Q: The target is an integral membrane protein from Hyphomicrobiales, possibly just one domain of it. Its sequence: MISNFIGWIFALLVVDPLQAEIQQQAERARLPVEIVRQSQACLTSQGPKLIERAAGDYGWAAATVVSIAIGHTAPAELLDGSDPQCAALVGALKGADEGA

The starting antibody Fv: VH: EVQLQQSGPELVKPGASVKISCKASGYTFTDYNMNWMKQSPEKSLEWIGEINSSSGITTDNQKFKAKATLTVDKSSSTAYMQLKSLTSEDSAVYYCARGLLYYWGQGTSVTVSS VL: DIVLTQSPASLAVSLGQRATISCRASESIGKSYGSYLQWYQQKPGQPPKVLIYATSVLESGVPARFSGSGSGTDFSLNIHPVEEDDIAMYFCQQNSPFSWTFGGGTKLEIK

Predicted complex (target, then binder):
Amino acid sequence: MISNFIGWIFALLVVDPLQAEIQQQAERARLPVEIVRQSQACLTSQGPKLIERAAGDYGWAAATVVSIAIGHTAPAELLDGSDPQCAALVGALKGADEGA
Amino acid sequence: EVQLQQSGPELVKPGASVKISCKASGYTFTDYNMNWMKQSPEKSLEWIGEINSSSGITTDNQKFKAKATLTVDKSSSTAYMQLKSLTSEDSAVYYCARGLLYYWGQGTSVTVSS
Amino acid sequence: DIVLTQSPASLAVSLGQRATISCRASESIGKSYGSYLQWYQQKPGQPPKVLIYATSVLESGVPARFSGSGSGTDFSLNIHPVEEDDIAMYFCQQNSPFSWTFGGGTKLEIK
């Protein structure tokens, strides 16, 4: 089960740390507590989708890990802002990033 | 929305072959693997195998290696499973499911009768 | 392969009460995101529908009366309050890197 192993590695390297990164960014930007609370719901909705993609698309998985490791992509950029569970969080993080 | 539409029921004789289709929509077919499951009478589920929709490379459960052949047609976003040398033990409902099994097709009933 | 043993095989519960379904694994199962243990609901004539990922994470649209818990080898699905719409078969399933297996199923009925 190479695909399941790749998905598991991607979860460890990308998805599991993503919650901590979002929380840290939200604290720095002094985002409302409601937005920070939404980060759990957003990851519940999107974390499994990211892992599922990584398990089926190894090129994308490898490129994503490398892009994050070299600082080209912030982990929060992986979130889909069109997802209702994530829309407010992604919008708030983009606004904070632009303000900084 | 993600949808997996399977081909209809099959009634076949022992020794025959069938090819079940699973047409995907609502996502980019080549981004995700496709898995196949067998559900026997009495509702037990078994994983048959997995196919990478982009490369066509498969990973099979050894139990089903001689029974099932998995293929994909990227141009039609369709996965296929061919079952050969059918016996009554192959009578079951067969499902396709995307990736980590979060989205399932409606199932295809295969009945092998003499 | 990791064997998943569900208990009970059949469960009858009054409306509004609590139903608890157990899934025991022959080997320890991890807890990270990445779908080590899932719970599925299957109504008659329908495909399985995922309820819970990674032991305790609810799928979008699943009512909060469903919950999952557990660690190591012992996992449970809890339904409270039980509603008539919950009449179904329930399966646990695990995705270790080298083994994908399902529990034998539990039939939930309203008495």

Where do they meet?

A: On a mostly helical surface, including target residues M1 to W8, V15, D16 and Q40 to Y58. All structures and binding outcomes here are computed predictions, not measurements. Numbering is sequential along each chain. Binder residues are marked heavy-chain or light-chain; unmarked ones are the target's.

Q: Is the light-chain Y33W variant predicted to bind more tightly than our baseline, the starting design?

A: No, about as tightly. This CDR-L1 tyrosine touches V15 and D16 and hydrogen-bonds to Q40. Tryptophan gives up the Q40 bond, adds packing on L43, T44 and P48, and bonds to D16 through its backbone. Contacts fade elsewhere, so gains and losses may cancel.

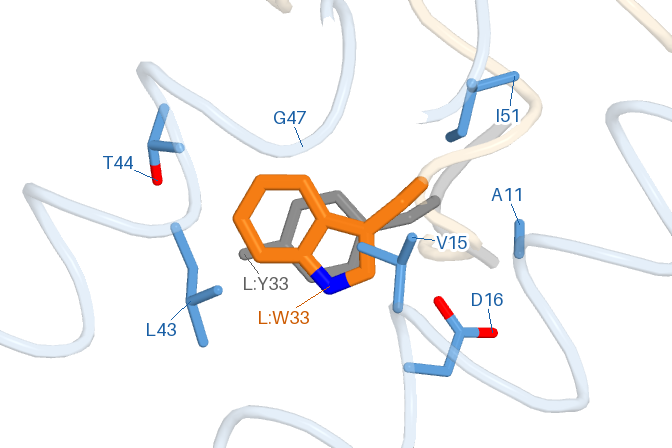
Light-chain Y33W near V15, D16, L43 and T44, with the old side chain gray, the new one orange and target residues blue. Each close-up shows one of several predicted models, with close polar atoms joined by dashes; a bond that most other predictions lack is treated as absent in the text.

Q: Claim: heavy-chain E50F + light-chain S32I improves predicted binding. Agree or disagree?

A: Disagree; it's about equal. In CDR-H2, the glutamate's hydrogen bond to S3 gives way to phenylalanine packing on S3 and N4. In CDR-L1, isoleucine rests against D16, which serine only grazes. Greasy contact with these polar residues seems to bring no net gain.

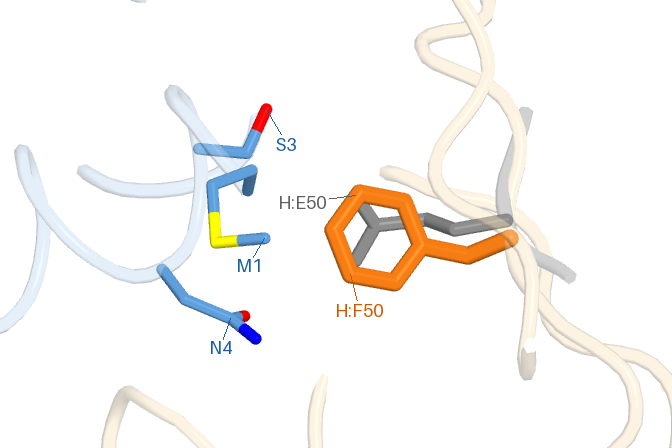
Heavy-chain E50F beside target M1, S3 and N4.

Q: Good or bad for predicted binding: heavy-chain D31Q?

A: Good, and it becomes the baseline. The CDR-H1 aspartate forms a salt bridge with R53 but also sits near the negative D57. Neutral glutamine still lies against R53, so removing the repulsion probably outweighs losing the bridge.

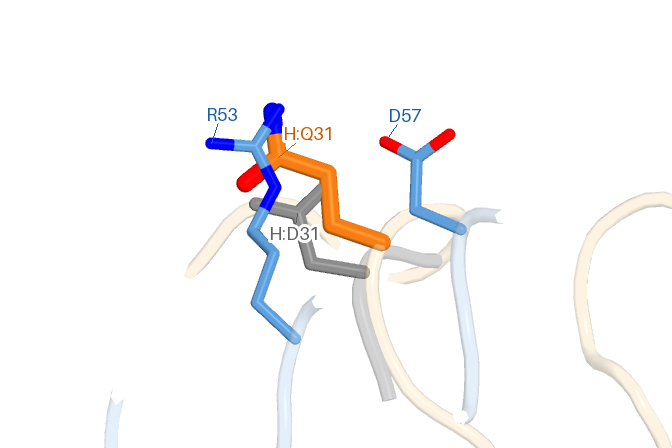
Heavy-chain D31Q with target R53 and D57.

Q: Rate heavy-chain N33T for modelled binding.

A: Harmful, most likely. This CDR-H1 asparagine hydrogen-bonds to the A55 backbone, while threonine hardly reaches the target. The shorter, branched side chain presumably cannot stand in for the amide.

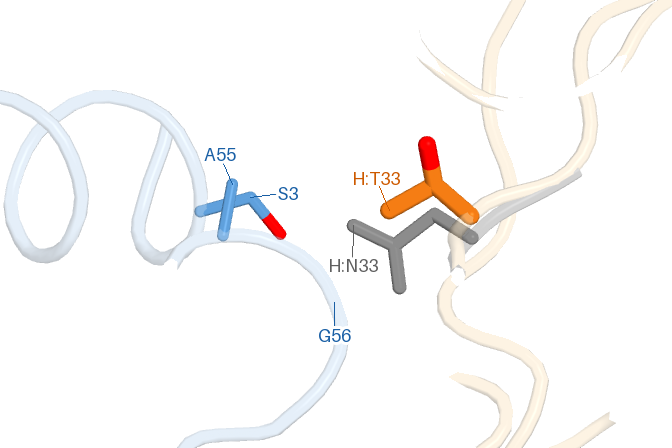
Heavy-chain N33T near target S3, A55 and G56.

Q: Should heavy-chain T30M bind more tightly than the baseline?

A: No, it is predicted to bind about as well. Either residue only brushes G56 from CDR-H1. The pose shifts, exchanging contacts elsewhere without net benefit.

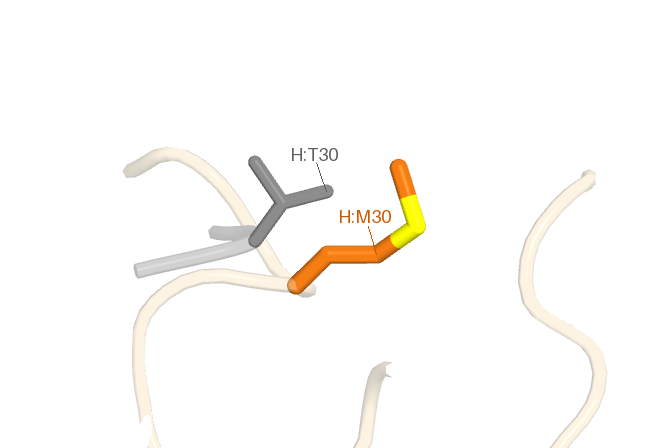
Heavy-chain T30M, with no target residue close enough to draw.

Q: Claim: heavy-chain T30S makes a better binder. Agree?

A: Disagree; the prediction is about equal. Serine also just skims G56, suggesting this position is too peripheral for size to matter.

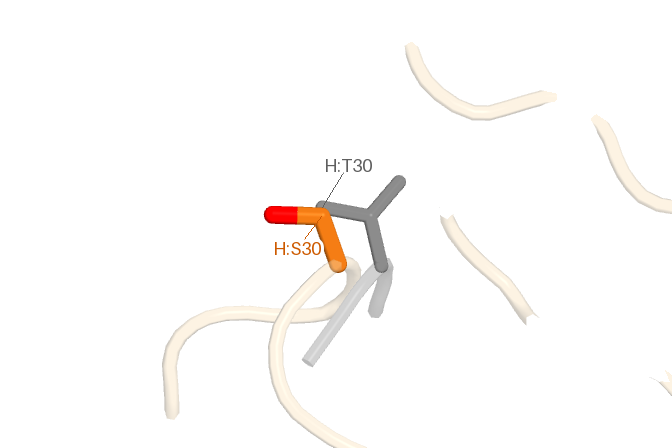
Heavy-chain T30S, with no target residue near enough to show.

Q: Is heavy-chain L100P good or bad for computed binding?

A: Bad. The CDR-H3 leucine packs against I51 and E52, and its backbone hydrogen-bonds to E52. Proline keeps only the E52 packing, and the pose moves. Its rigid ring and missing backbone NH are plausible causes.

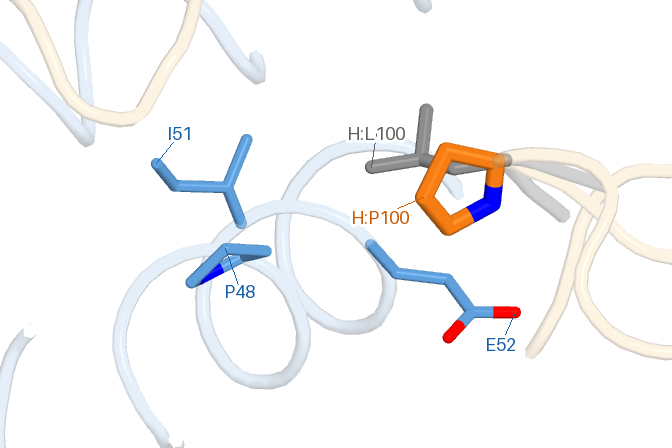
Heavy-chain L100P beside target P48, I51 and E52.

Q: How does heavy-chain N52F rate?

A: Beneficial in the prediction, so it joins the baseline. The CDR-H2 asparagine hydrogen-bonds to the G56 backbone; phenylalanine instead settles against S3, I6, G56 and Y58. The ring probably suits this partly hydrophobic patch. Nearby, heavy-chain S55 gains a hydrogen bond to Y58 and heavy-chain E50 one to the I2 backbone, while heavy-chain N33 trades its A55 bond for contact with G56.

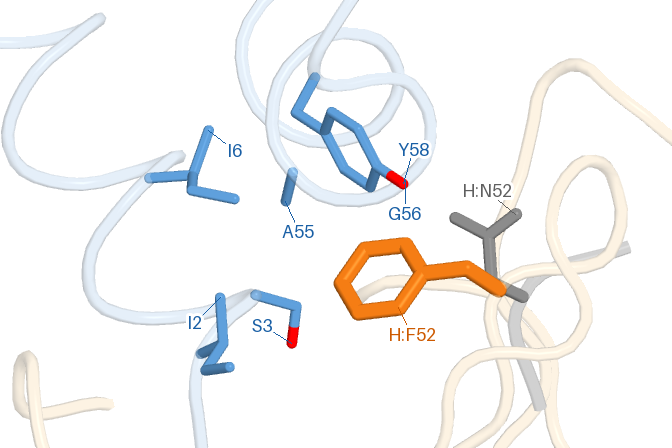
Heavy-chain N52F among target I2, S3, I6, G56 and Y58.

Q: Does heavy-chain Y32H + N33I tighten predicted binding?

A: No, it weakens it. In CDR-H1, tyrosine covers E52 and R53, but histidine reaches only E52. Isoleucine touches S3 and G56 yet cannot make the hydrogen bond that asparagine now forms with S3. Either loss could be responsible.

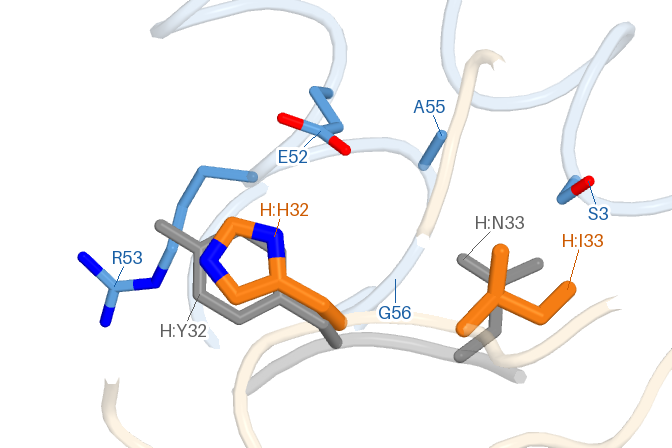
Heavy-chain Y32H + N33I with target S3, E52, R53 and G56.

Q: Claim: heavy-chain L100H + light-chain W100I beats the baseline. Agree?

A: Agree, it is predicted to bind better, and both substitutions carry forward. Histidine keeps leucine's contacts with I51 and E52, backbone bond included, and adds a hydrogen bond to N4. In CDR-L3, isoleucine keeps tryptophan's contact with M1 but relinquishes its packing and hydrogen bond with N4. The smaller residue may make room for histidine, though neither change is tested alone.

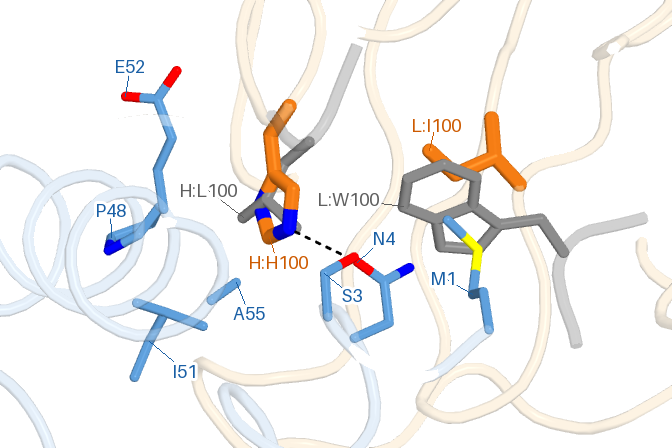
Heavy-chain L100H + light-chain W100I around target M1, N4, I51 and E52.

Q: Good or bad for modelled binding: heavy-chain Y32I?

A: Bad. Isoleucine still touches E52 and R53, but the salt bridge from heavy-chain R98 to E52 disappears, as do light-chain hydrogen bonds to D16. Tyrosine may help hold its neighbours in place.

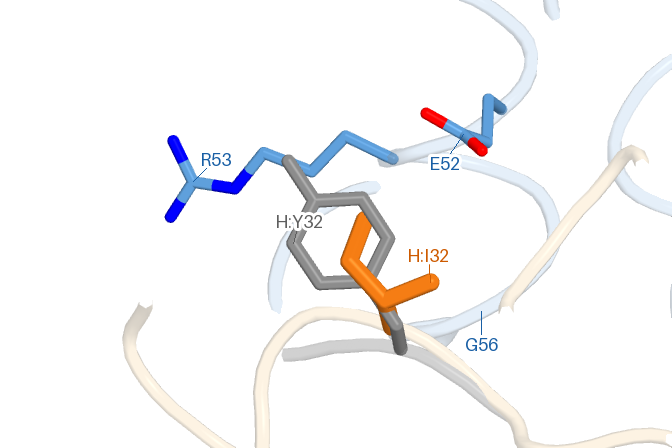
Heavy-chain Y32I near target E52, R53 and G56.

Q: Rate light-chain Y36A.

A: Neutral, by the prediction. The CDR-L1 tyrosine leans on P48, and alanine makes no lasting contact, so that packing appears dispensable.

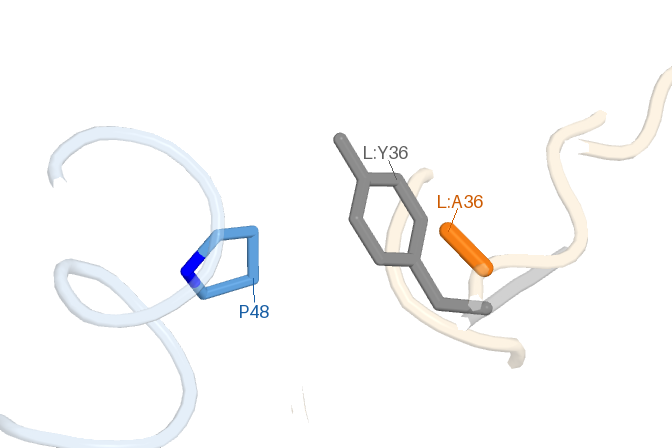
Light-chain Y36A beside target P48.

Q: Is light-chain S35M expected to bind more tightly?

A: No, about as tightly. This CDR-L1 serine scarcely meets W8, and methionine, despite its length, finds no stable partner.

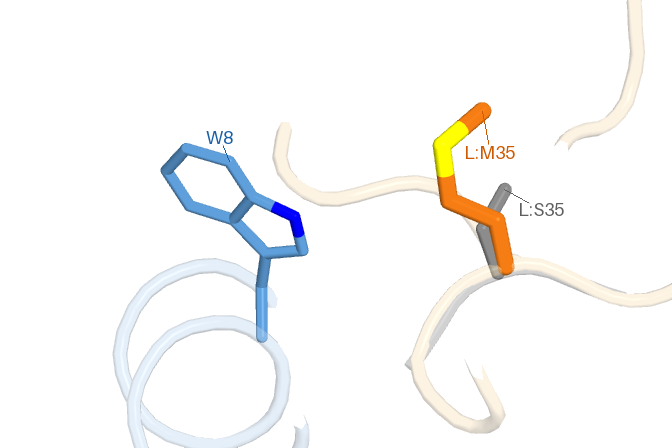
Light-chain S35M near target W8.

Q: Claim: heavy-chain S55V + light-chain G34N improves on the baseline. Agree?

A: Disagree; predicted binding is worse. Valine lacks the CDR-H2 serine's hydroxyl and loses its bond to Y58. In CDR-L1, where glycine makes only faint contact, asparagine bonds to the N4 backbone and presses on G7, W8 and I51. Hydrogen bonds to S3 and D16 vanish elsewhere. The lost hydroxyl, crowding at the former glycine, or both could explain it.

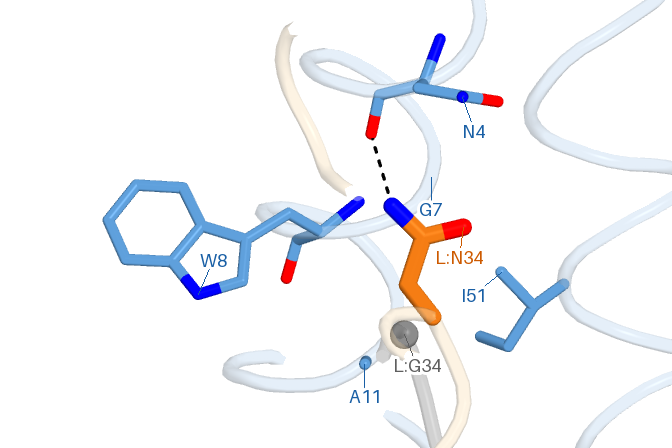
Light-chain G34N among target N4, G7, W8, A11 and I51.

Q: Good or bad for predicted binding: light-chain F98W?

A: Neither. Both rings pack on F5 from CDR-L3. Tryptophan adds a backbone-to-backbone hydrogen bond with M1, perhaps offset as light-chain S32 and S99 lose their bonds to D16 and N4.

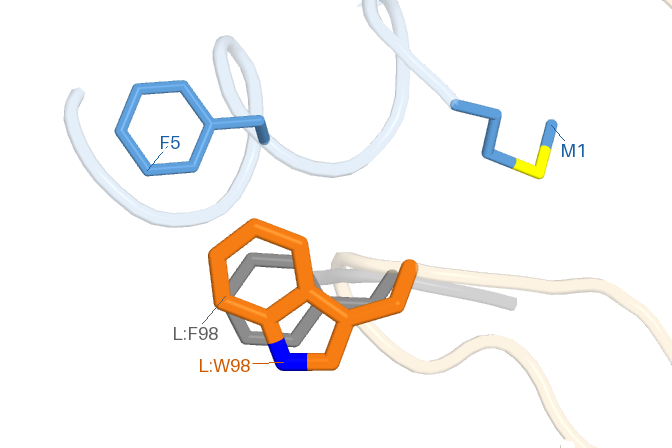
Light-chain F98W with target M1 and F5.

Q: How does light-chain N95H rate for computed binding?

A: Neutral, most likely. Both side chains sit in CDR-L3 at the fringe of N4, and minor losses elsewhere seem to cost little.

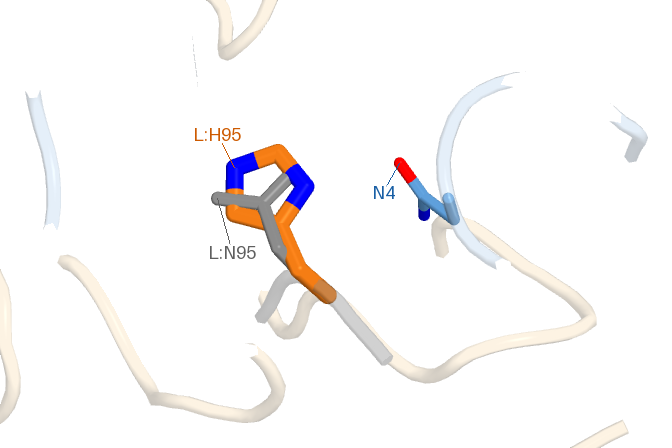
Light-chain N95H near target N4.

Q: Does heavy-chain S55R + light-chain Y53A bind more tightly in the prediction?

A: No, less tightly. Arginine loses the serine's bond to Y58. The framework tyrosine hydrogen-bonds to S45 and lies across S45, P48 and K49; alanine keeps none of this. That looks like the larger loss, but the pairing leaves the blame uncertain.

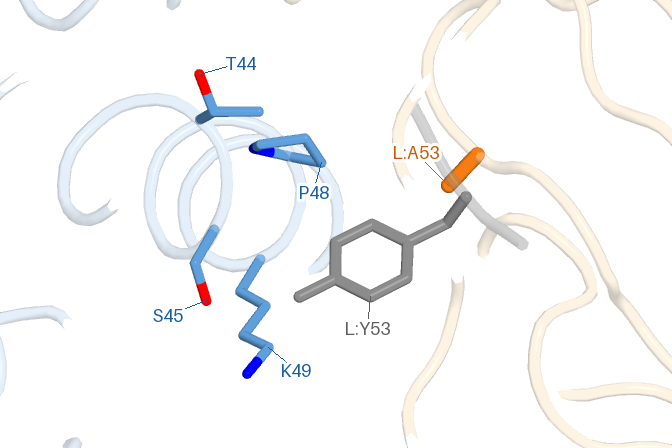
Light-chain Y53A beside target T44, S45, P48 and K49.

Q: Claim: light-chain S32K + Y36F is a better binder. Agree?

A: Disagree; the predictions are about equal. Lysine touches D16 without forming a salt bridge, replacing serine's hydrogen bond. Phenylalanine drifts almost clear of P48, consistent with alanine being tolerated there.

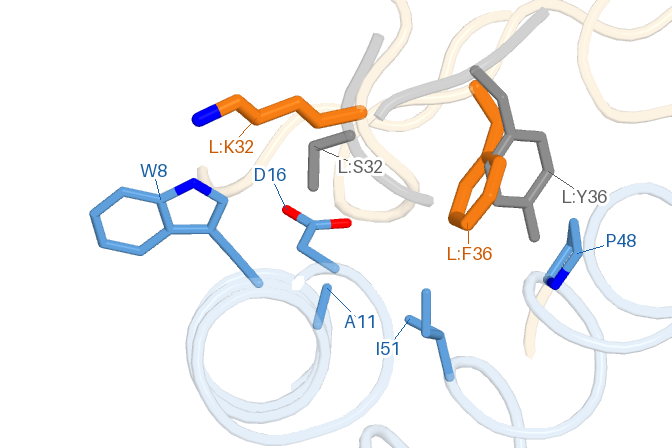
Light-chain S32K + Y36F with target W8, D16 and P48.

Q: Which design is best overall?

A: The one with heavy-chain D31Q + N52F + L100H and light-chain W100I. It is predicted to bind far better than the start, with a confidently modelled interface.

Its sequence: VH: EVQLQQSGPELVKPGASVKISCKASGYTFTQYNMNWMKQSPEKSLEWIGEIFSSSGITTDNQKFKAKATLTVDKSSSTAYMQLKSLTSEDSAVYYCARGHLYYWGQGTSVTVSS VL: DIVLTQSPASLAVSLGQRATISCRASESIGKSYGSYLQWYQQKPGQPPKVLIYATSVLESGVPARFSGSGSGTDFSLNIHPVEEDDIAMYFCQQNSPFSITFGGGTKLEIK

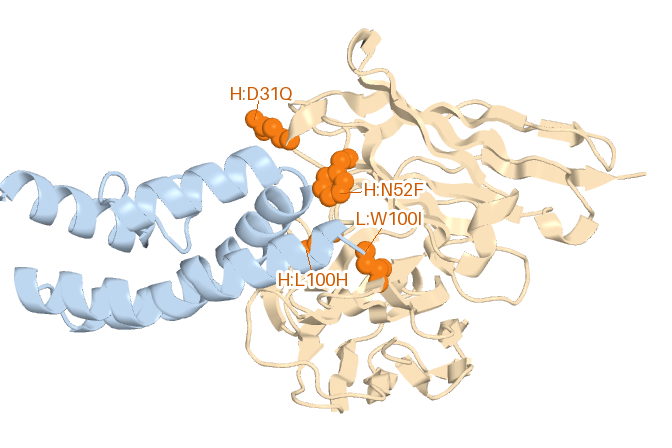
The final complex, target pale blue and binder pale orange, with side chains that differ from the start as orange spheres.

Q: What does this target want from a binder?

A: The predictions favor a neutral residue at heavy-chain 31, facing R53 and D57, and an aromatic ring at heavy-chain 52, against I2, S3, G56 and Y58. They favor histidine at heavy-chain 100, reaching N4, I51 and E52, paired with isoleucine at light-chain 100 on M1.

They also support keeping heavy-chain Y32 over E52 and R53, the heavy-chain N33 amide near S3, and the heavy-chain R98 salt bridge to E52. Heavy-chain S55 and light-chain G34 and Y53 are safest retained, though that evidence comes only from paired substitutions. Light-chain Y33 covers the patch around V15, L43 and P48, where tryptophan offers no predicted advantage.

Expect little from heavy-chain 30 or light-chain 32, 35, 36 and 95. Avoid negative charge near D57, proline at heavy-chain 100, and smaller or branched replacements at heavy-chain 32 and 33.